The target was a bacterial GatB/YqeY domain-containing protein: MSLRERLTEEMKVAMKAKADLKLSTIRLIRSAVKNKEIDLKRELDDQGIVEVISTLAKQRRESIRLFNEAGRQDLVEKEEKELVTLLDFLPQQLSREEVADLVVKVVAECGAQGGKDMGRVMKALAPHIAGRADGKMVSEVVKEKLG

The starting design was an 86-residue minibinder: NRPLRLLLALTQRDAMRVHEAILQRIIMTDDAMEELRRRGEPNSPRGRRLARRHRGLFRQLPRADAAGRRAIARVRRMQREAARRQ

Co-folded model of the target and the binder:
């Protein structure tokens, strides 16, 4: 079943169950996908849809970071509910430990030795973590392993 | 300046939310228009109302985006002015 088909089916289920947050999230995903398809003048495949959902999730993660820094836990909680719902439609997320294992492998393959290699390591990681891990968390792990 | 960093975060979030709300209304209008086409009723009074709403939403989106960018720019100017006084 394609992700597009899954979104359609889960929208029907959410409508019947009156699951308002899930329904609004599916509508947001569908609208963002359609907007992107109009821009590109072509339909997105599953990977393209994953990238759209990942962008929506990234925006929530950034808000969470900023609200945490400001001590606004009430706003953090609101953003977290939306983030969790978006992540239900992404591939299973990599844990920090799984990312660390992957980073160690990529650092070894690249021959990376220090902070000057950060960009090269991140570029090599990108296809492995697309849609599956928070980019900020990944960069923290890379910095940790290169330092 | 912590208060200005929070204001920037809220302003960026608000601009994002307005953009997303308009997109959601566009897809809901698209779905309704498609349902009327499937029933052979695209030119009914409801179909004409939906078409007008759809056109309005597409005009609204870039205006809302521009307003969001202006709001963000205003906060960034406040940050620069506060930094010069430090």

The site lay across several target helices. At one end, target Leu66, Phe67 and Ala70 formed a nonpolar patch near the acidic Glu69, Glu79 and Glu82. Leu28, Gln59 and Arg60 occupied the middle, and Arg27, Arg30, Ser31, Lys34, Asn35 and Ile38 lined the other end. The binder met this surface almost entirely through its first helix. All structures and changes in binding were computed from modelled interfaces, and none was measured. Each trial made one or more substitutions in the best design so far, the incumbent, and was compared with it.

Trial 1 combined R13M/L23K. Binder Arg13 had rested against target Phe67 and formed a salt bridge with Glu79, while binder Leu23 had touched target Asn35. With the pair applied, predicted binding was reduced. The variant could not be placed reliably on the target. Loss of the salt bridge may have contributed, as may a new positive charge near target Lys34, but the substitutions were not separated.

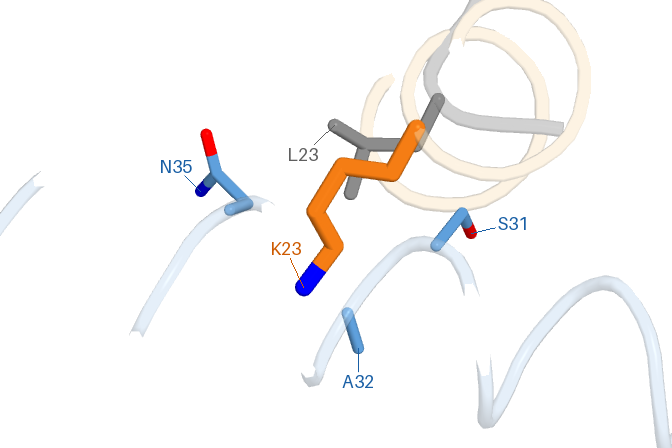
L23K overlaid on the incumbent's pose near target Ser31, Ala32 and Asn35, with the old side chain gray, the new one orange and target residues blue. The close-ups each come from a single predicted structure, whose polar contacts are dashed; a bond that most other predictions lack is treated as absent in the text.

Trial 2 made A9E, at a binder alanine that lay against target Leu66 and Phe67. The modelled interaction lost much of its strength relative to the incumbent, and no dependable binding geometry emerged. A larger, charged side chain was probably hard to accommodate on this nonpolar patch, where a carboxylate would shed water without gaining a partner.

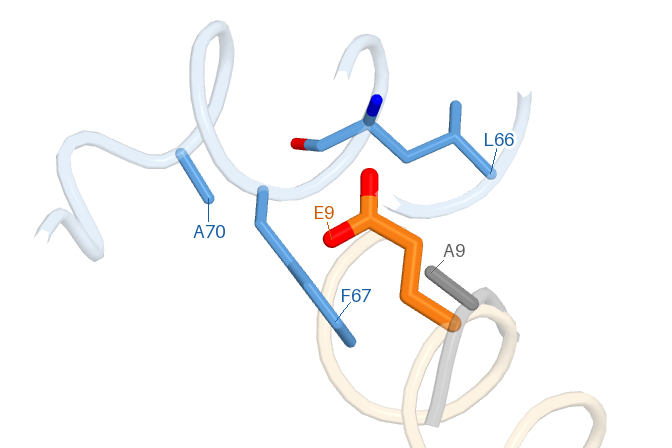
A9E overlaid on the incumbent's pose, with target Leu66, Phe67 and Ala70.

Trial 3 tested R17E. Binder Arg17 had formed salt bridges with target Glu79 and Glu82, while lying close to the like charge of Arg60. Introducing glutamate produced a steep decline in predicted binding. The variant's contacts were uncertain, but the reversal presumably turned attraction to the target glutamates into repulsion, outweighing any relief near Arg60.

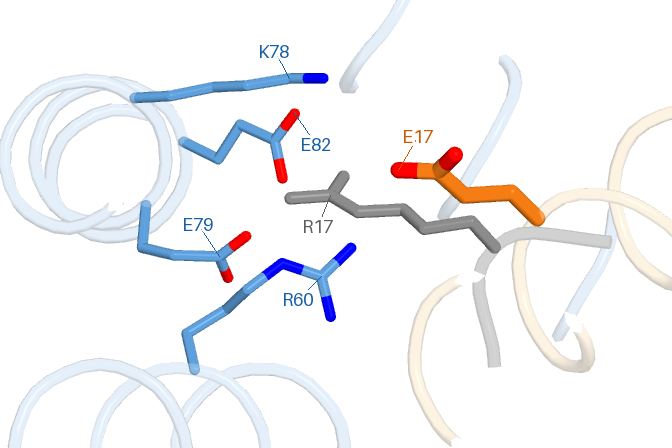
R17E with target Arg60, Lys78, Glu79 and Glu82.

Trial 4 introduced L6Y/E20F. Binder Leu6 had contacted target Ala70 and Arg72, and binder Glu20 had lain against target Leu28 while pairing with Arg60. Compared with the incumbent, computed binding was worse. The complex was too uncertain to assign new contacts. Removing the charge partner of Arg60 was a plausible cost, although the bulkier residue at binder position 6 could also have mattered.

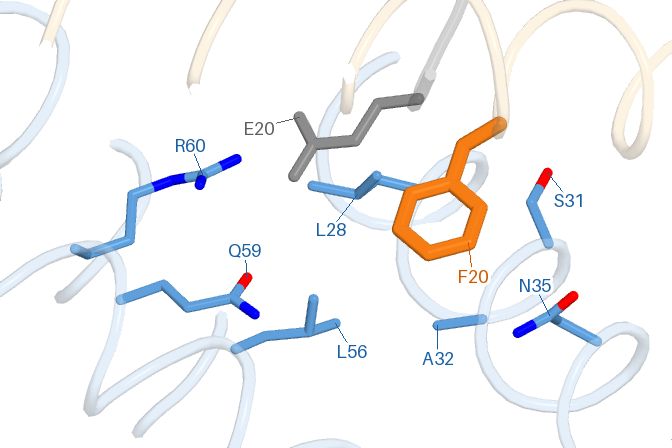
E20F with surrounding target residues, including Leu28, Leu56, Gln59 and Arg60.

Trial 5 made Q24G. Binder Gln24 had hydrogen-bonded to the backbone of target Ser24 and touched Leu28. The prediction pointed to a large loss in affinity, with no well-defined arrangement of the two chains. Glycine has no side chain to supply those contacts and tends to destabilize helices, so both the interface and the helix presenting it may have suffered.

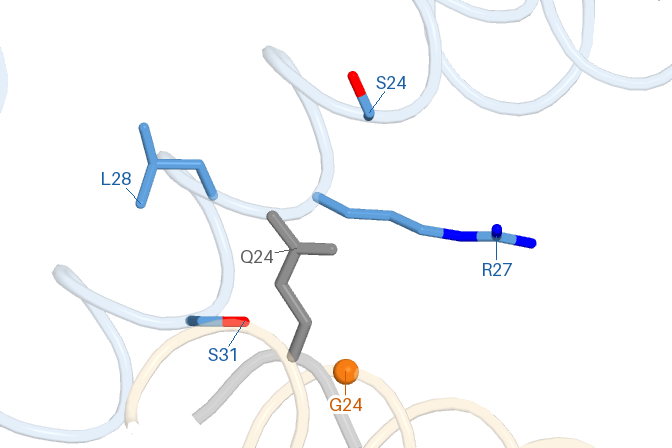
Q24G with target Ser24, Arg27, Leu28 and Ser31.

Trial 6 combined E20Y/L23Y, replacing the binder glutamate that met target Leu28 and Arg60 and the leucine beside target Asn35. With both tyrosines in place, binding was expected to be greatly reduced. The model gave no trustworthy placement. The Arg60 salt bridge was necessarily forfeited, and large rings on adjacent helical turns may also have crowded the interface.

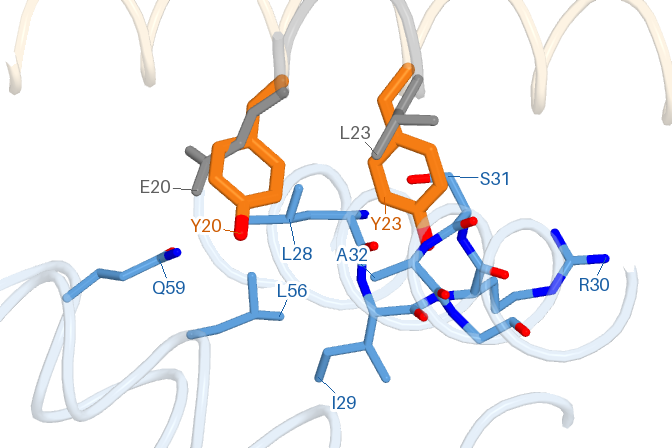
E20Y/L23Y overlaid on the incumbent's pose, with target residues including Leu28, Ser31, Ala32, Leu56 and Gln59.

Trial 7 tested E20F/I27D. Binder Glu20 had engaged target Leu28 and Arg60, and binder Ile27 had rested on target Arg30 and Ser31. The variant's predicted interaction was weaker than the incumbent's. Phe20 settled against target Leu28, Ala32 and Leu56, and Asp27 formed a salt bridge with target Arg30. However, the Arg60 salt bridge was gone, and binder Gln24 lost its contacts with target Ser24 and Leu28. The new interactions apparently did not repay these losses.

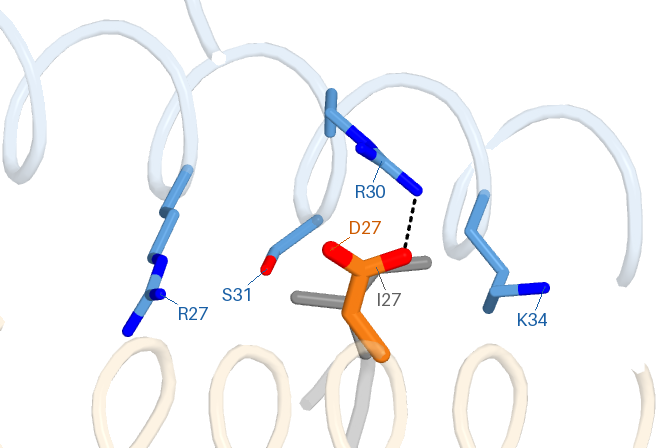
I27D with target Arg27, Arg30, Ser31 and Lys34.

Trial 8 made L23F alone, at the binder leucine that touched target Asn35. The substitution brought a decline in modelled binding. The variant's position on the target was unresolved, so no contacts were available to explain the result.

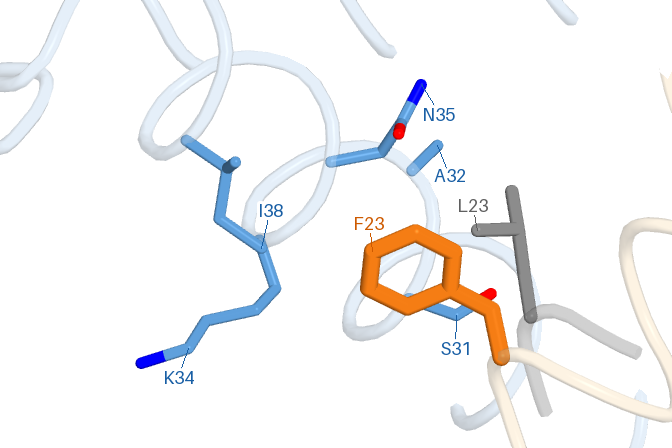
L23F with target Ser31, Ala32, Lys34, Asn35 and Ile38.

Trial 9 introduced E20I/D30W. Binder Glu20 had touched target Leu28 and paired with Arg60, and binder Asp30 had paired with target Lys34. Against the incumbent, still the starting design, predicted binding was far worse. No reliable complex was obtained. Each substitution removed an acidic partner from a basic target residue, a likely cost that could not be apportioned between them.

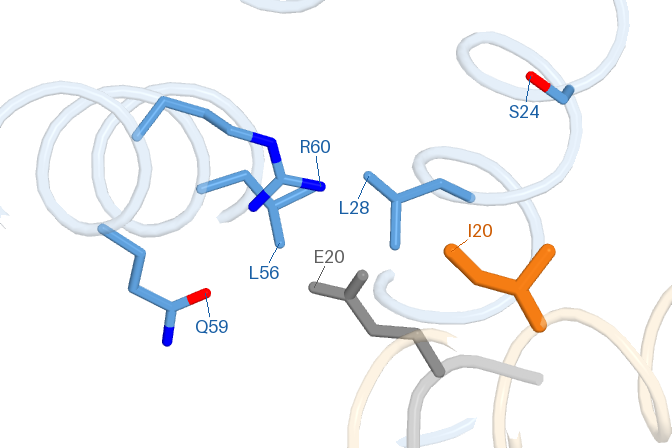
E20I with target Ser24, Leu28, Leu56, Gln59 and Arg60.

Trial 10 made L23W, again replacing the binder leucine next to target Asn35. The model indicated a gain in affinity, and the variant became the incumbent. Trp23 lay across target Ser31, Lys34, Asn35 and Ile38. Elsewhere, binder Arg5 gained a salt bridge with target Glu69, and binder Gln24 reached target Arg27. The broad indole probably covered this stretch of helix more fully than leucine. Because phenylalanine had fared worse, the benefit seemed to depend on tryptophan's particular size, shape or polarity more than on aromatic character alone.

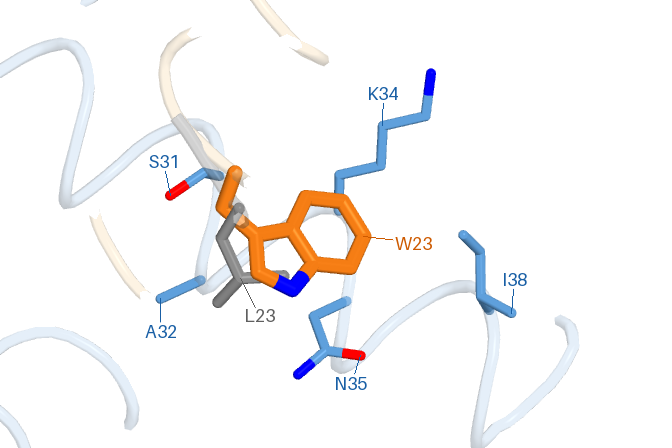
L23W with target Ser31, Ala32, Lys34, Asn35 and Ile38.

Trial 11 added M28Y to the Trp23 design. Binder Met28 had leaned against target Arg27. With tyrosine there, computed binding was sharply reduced, and the substitution was not kept. Tyr28 made no persistent contact with the target, and binder Ile27 lost touch with target Arg30. Flexible methionine could presumably follow the arginine side chain in a way that a rigid ring could not.

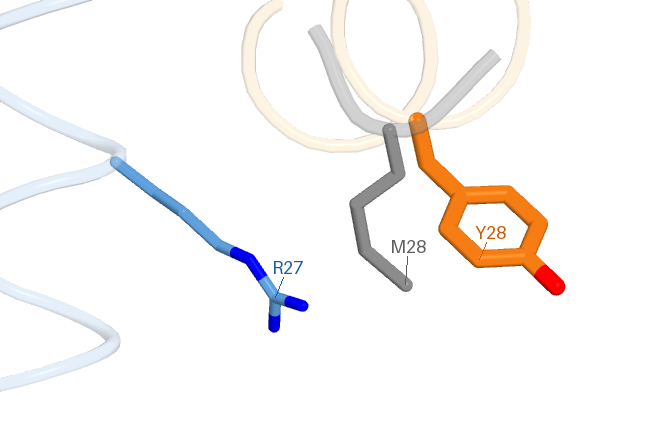
M28Y with target Arg27.

Trial 12 tested I27T. In the incumbent, binder Ile27 contacted target Arg30, Ser31 and Lys34. The predicted interaction gained strength, and I27T was carried forward with L23W. Thr27 still met Arg30 and Ser31 but no longer Lys34, while binder Trp23 lost contact with target Ser31 and binder Arg5 lost its salt bridge to target Glu69. These contacts did not explain the gain. A smaller, polar side chain may simply have suited the polar surroundings better.

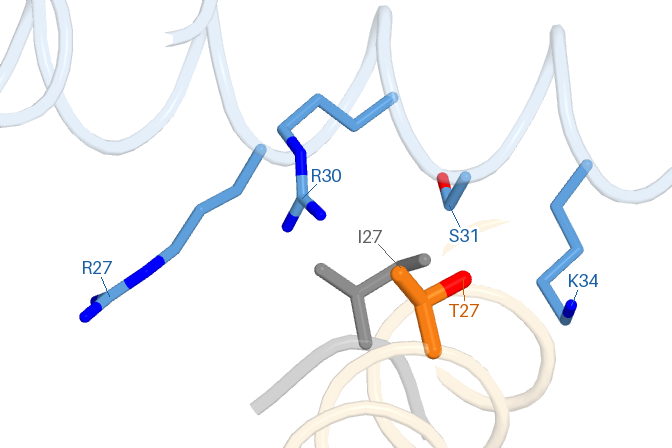
I27T with target Arg27, Arg30, Ser31 and Lys34.

Trial 13 combined L10F/R13Y. Binder Leu10 and Arg13 had both touched target Phe67, and Arg13 had also paired with target Glu79. Introducing the pair improved predicted binding, and both substitutions joined the incumbent. Phe10 spread over target Leu66, Phe67 and Ala70, while Tyr13 lay against target Ser63, Phe67 and Glu79 and hydrogen-bonded to that glutamate. Binder Arg2 and Arg5 formed salt bridges with target Glu69, and binder Leu6 shifted to Glu69 from target Phe67 and Arg72. Fuller coverage of the nonpolar patch, with a polar link to Glu79 preserved, was the likely reason, although neither substitution was tested alone.

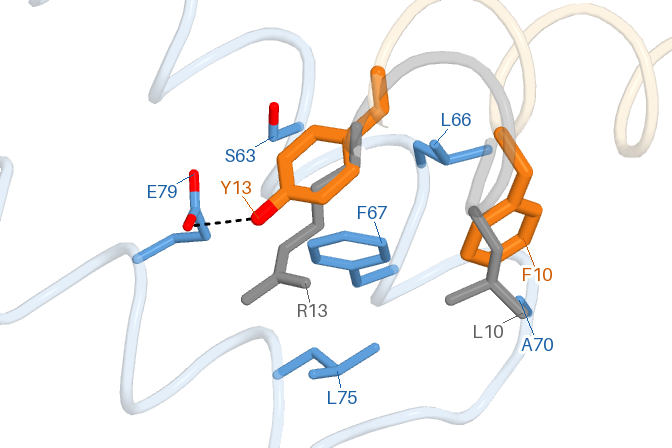
L10F/R13Y with target Ser63, Leu66, Phe67, Ala70, Leu75 and Glu79.

Trial 14 made R17Y, at the binder arginine that still bridged target Glu79 and Glu82 near Arg60. Relative to the incumbent, modelled binding was far worse. Tyr17 found no stable partner on the target. Together with R17E, this suggested that the position needed its positive charge, since a neutral replacement was costly as well as an acidic one.

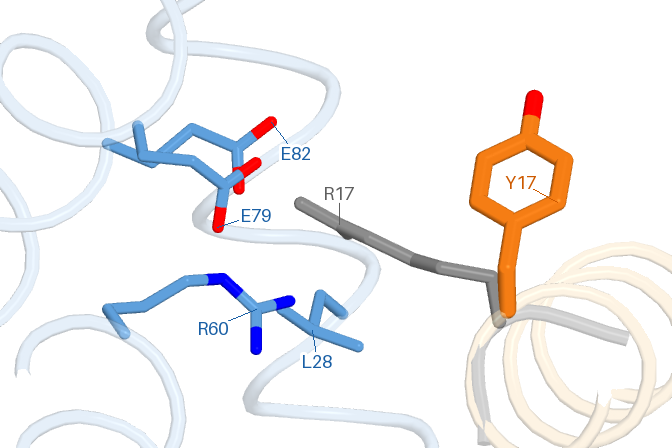
R17Y with target Leu28, Arg60, Glu79 and Glu82.

Trial 15 tested E20R. Binder Glu20 had retained its contact with target Leu28 and its salt bridge with Arg60. The calculation pointed to a large loss in affinity. Arg20 still touched Leu28 but could not pair with Arg60, and binder Arg17 lost both its proximity to Arg60 and its salt bridges with target Glu79 and Glu82. The reversal appeared to disrupt a connected network of charges, in which Glu20 may have helped Arg17 sit near the target's arginine.

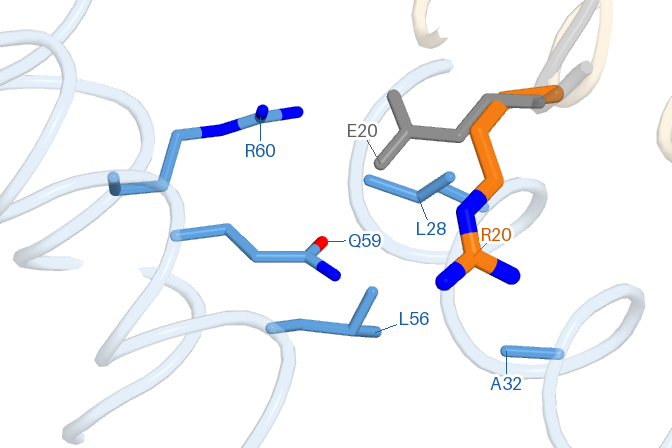
E20R with target Leu28, Ala32, Leu56, Gln59 and Arg60.

Trial 16 made M16L, where the binder methionine had rested on target Gln59. With leucine in place, predicted binding was about the same, and the incumbent kept Met16. Leu16 also contacted Gln59, suggesting that either nonpolar side chain of this size could serve.

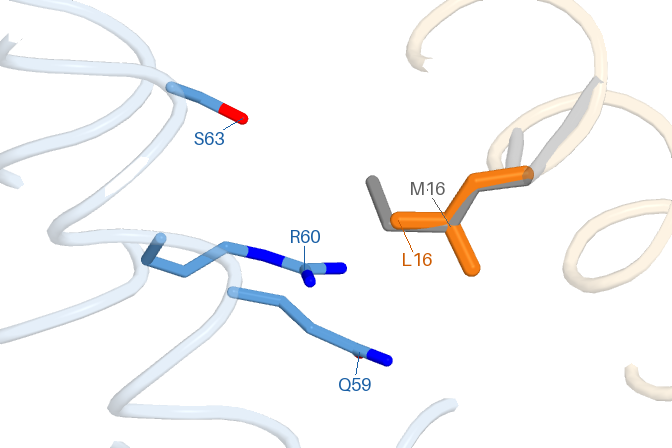
M16L with target Gln59, Arg60 and Ser63.

Trial 17 introduced F10I/Y13D. Binder Phe10 had covered target Leu66, Phe67 and Ala70, and binder Tyr13 had contacted target Ser63 and Phe67 and hydrogen-bonded to Glu79. The computed interaction was much weaker than the incumbent's. Ile10 only grazed Phe67, while Asp13 touched that ring but placed a negative charge near Glu79. Binder Arg2 and Leu6 disengaged from target Glu69, although Leu6 regained target Arg72 and binder Ala9 reached Phe67. Reduced packing and charge repulsion probably both contributed.

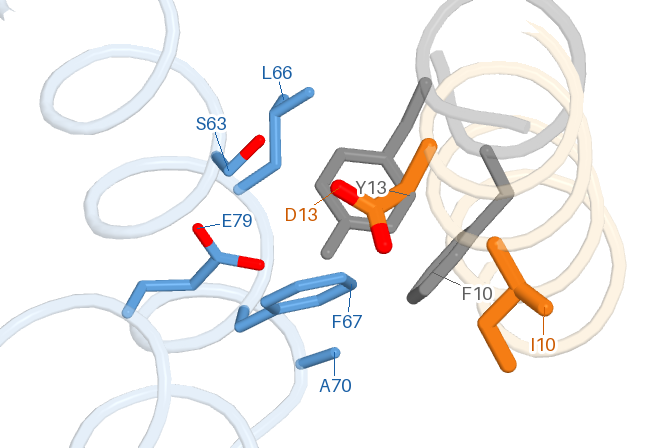
F10I/Y13D with target Ser63, Leu66, Phe67, Ala70 and Glu79.

The best design overall was the L10F/R13Y/L23W/I27T variant from trial 13. Its interface was modelled with confidence, and it was predicted to bind far better than the starting design.

Its sequence was: NRPLRLLLAFTQYDAMRVHEAIWQRITMTDDAMEELRRRGEPNSPRGRRLARRHRGLFRQLPRADAAGRRAIARVRRMQREAARRQ

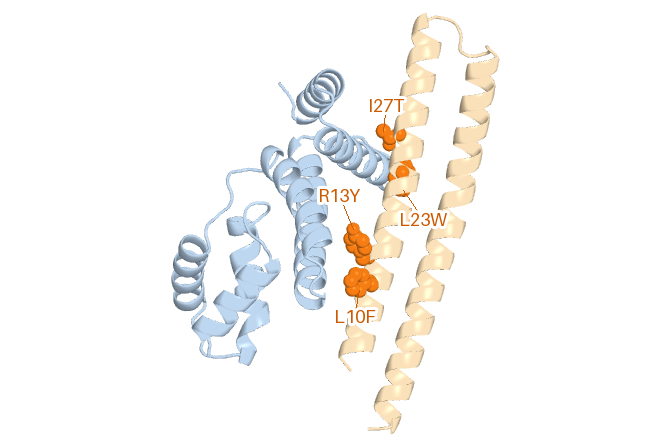
The final complex, with the target pale blue, the binder pale orange and the side chains that differ from the start shown as orange spheres.

Taken together, the predictions favored a binder helix with aromatic packing on either side of a charge-matched center. At the target's Leu66, Phe67 and Ala70 patch, they favored a small Ala9 beside the jointly tested Phe10 and Tyr13, with the tyrosine also bonding to target Glu79. In the center, they favored a positive Arg17 facing target Glu79 and Glu82, a negative Glu20 facing target Arg60, and Gln24 against target Leu28, while position 16 accepted methionine or leucine. Farther along, the preferred binder residues were Trp23 across target Lys34, Asn35 and Ile38, a small polar Thr27 beside target Arg30 and Ser31, and a flexible Met28 against target Arg27. Outer salt bridges joined binder Arg2 and Arg5 to target Glu69, and binder Asp30 and Asp31 to target Lys34 and Arg30, respectively, although none was tested in isolation.

The predictions disfavored acidic side chains against the nonpolar patch, glycine at position 24, and every variant that removed or reversed the charge at position 17 or 20. Aromatic bulk was not a general advantage, since tyrosine at position 17 or 28 and phenylalanine at position 23 each lowered predicted binding. Rings were favored where they covered more of the target while leaving the central salt bridges intact.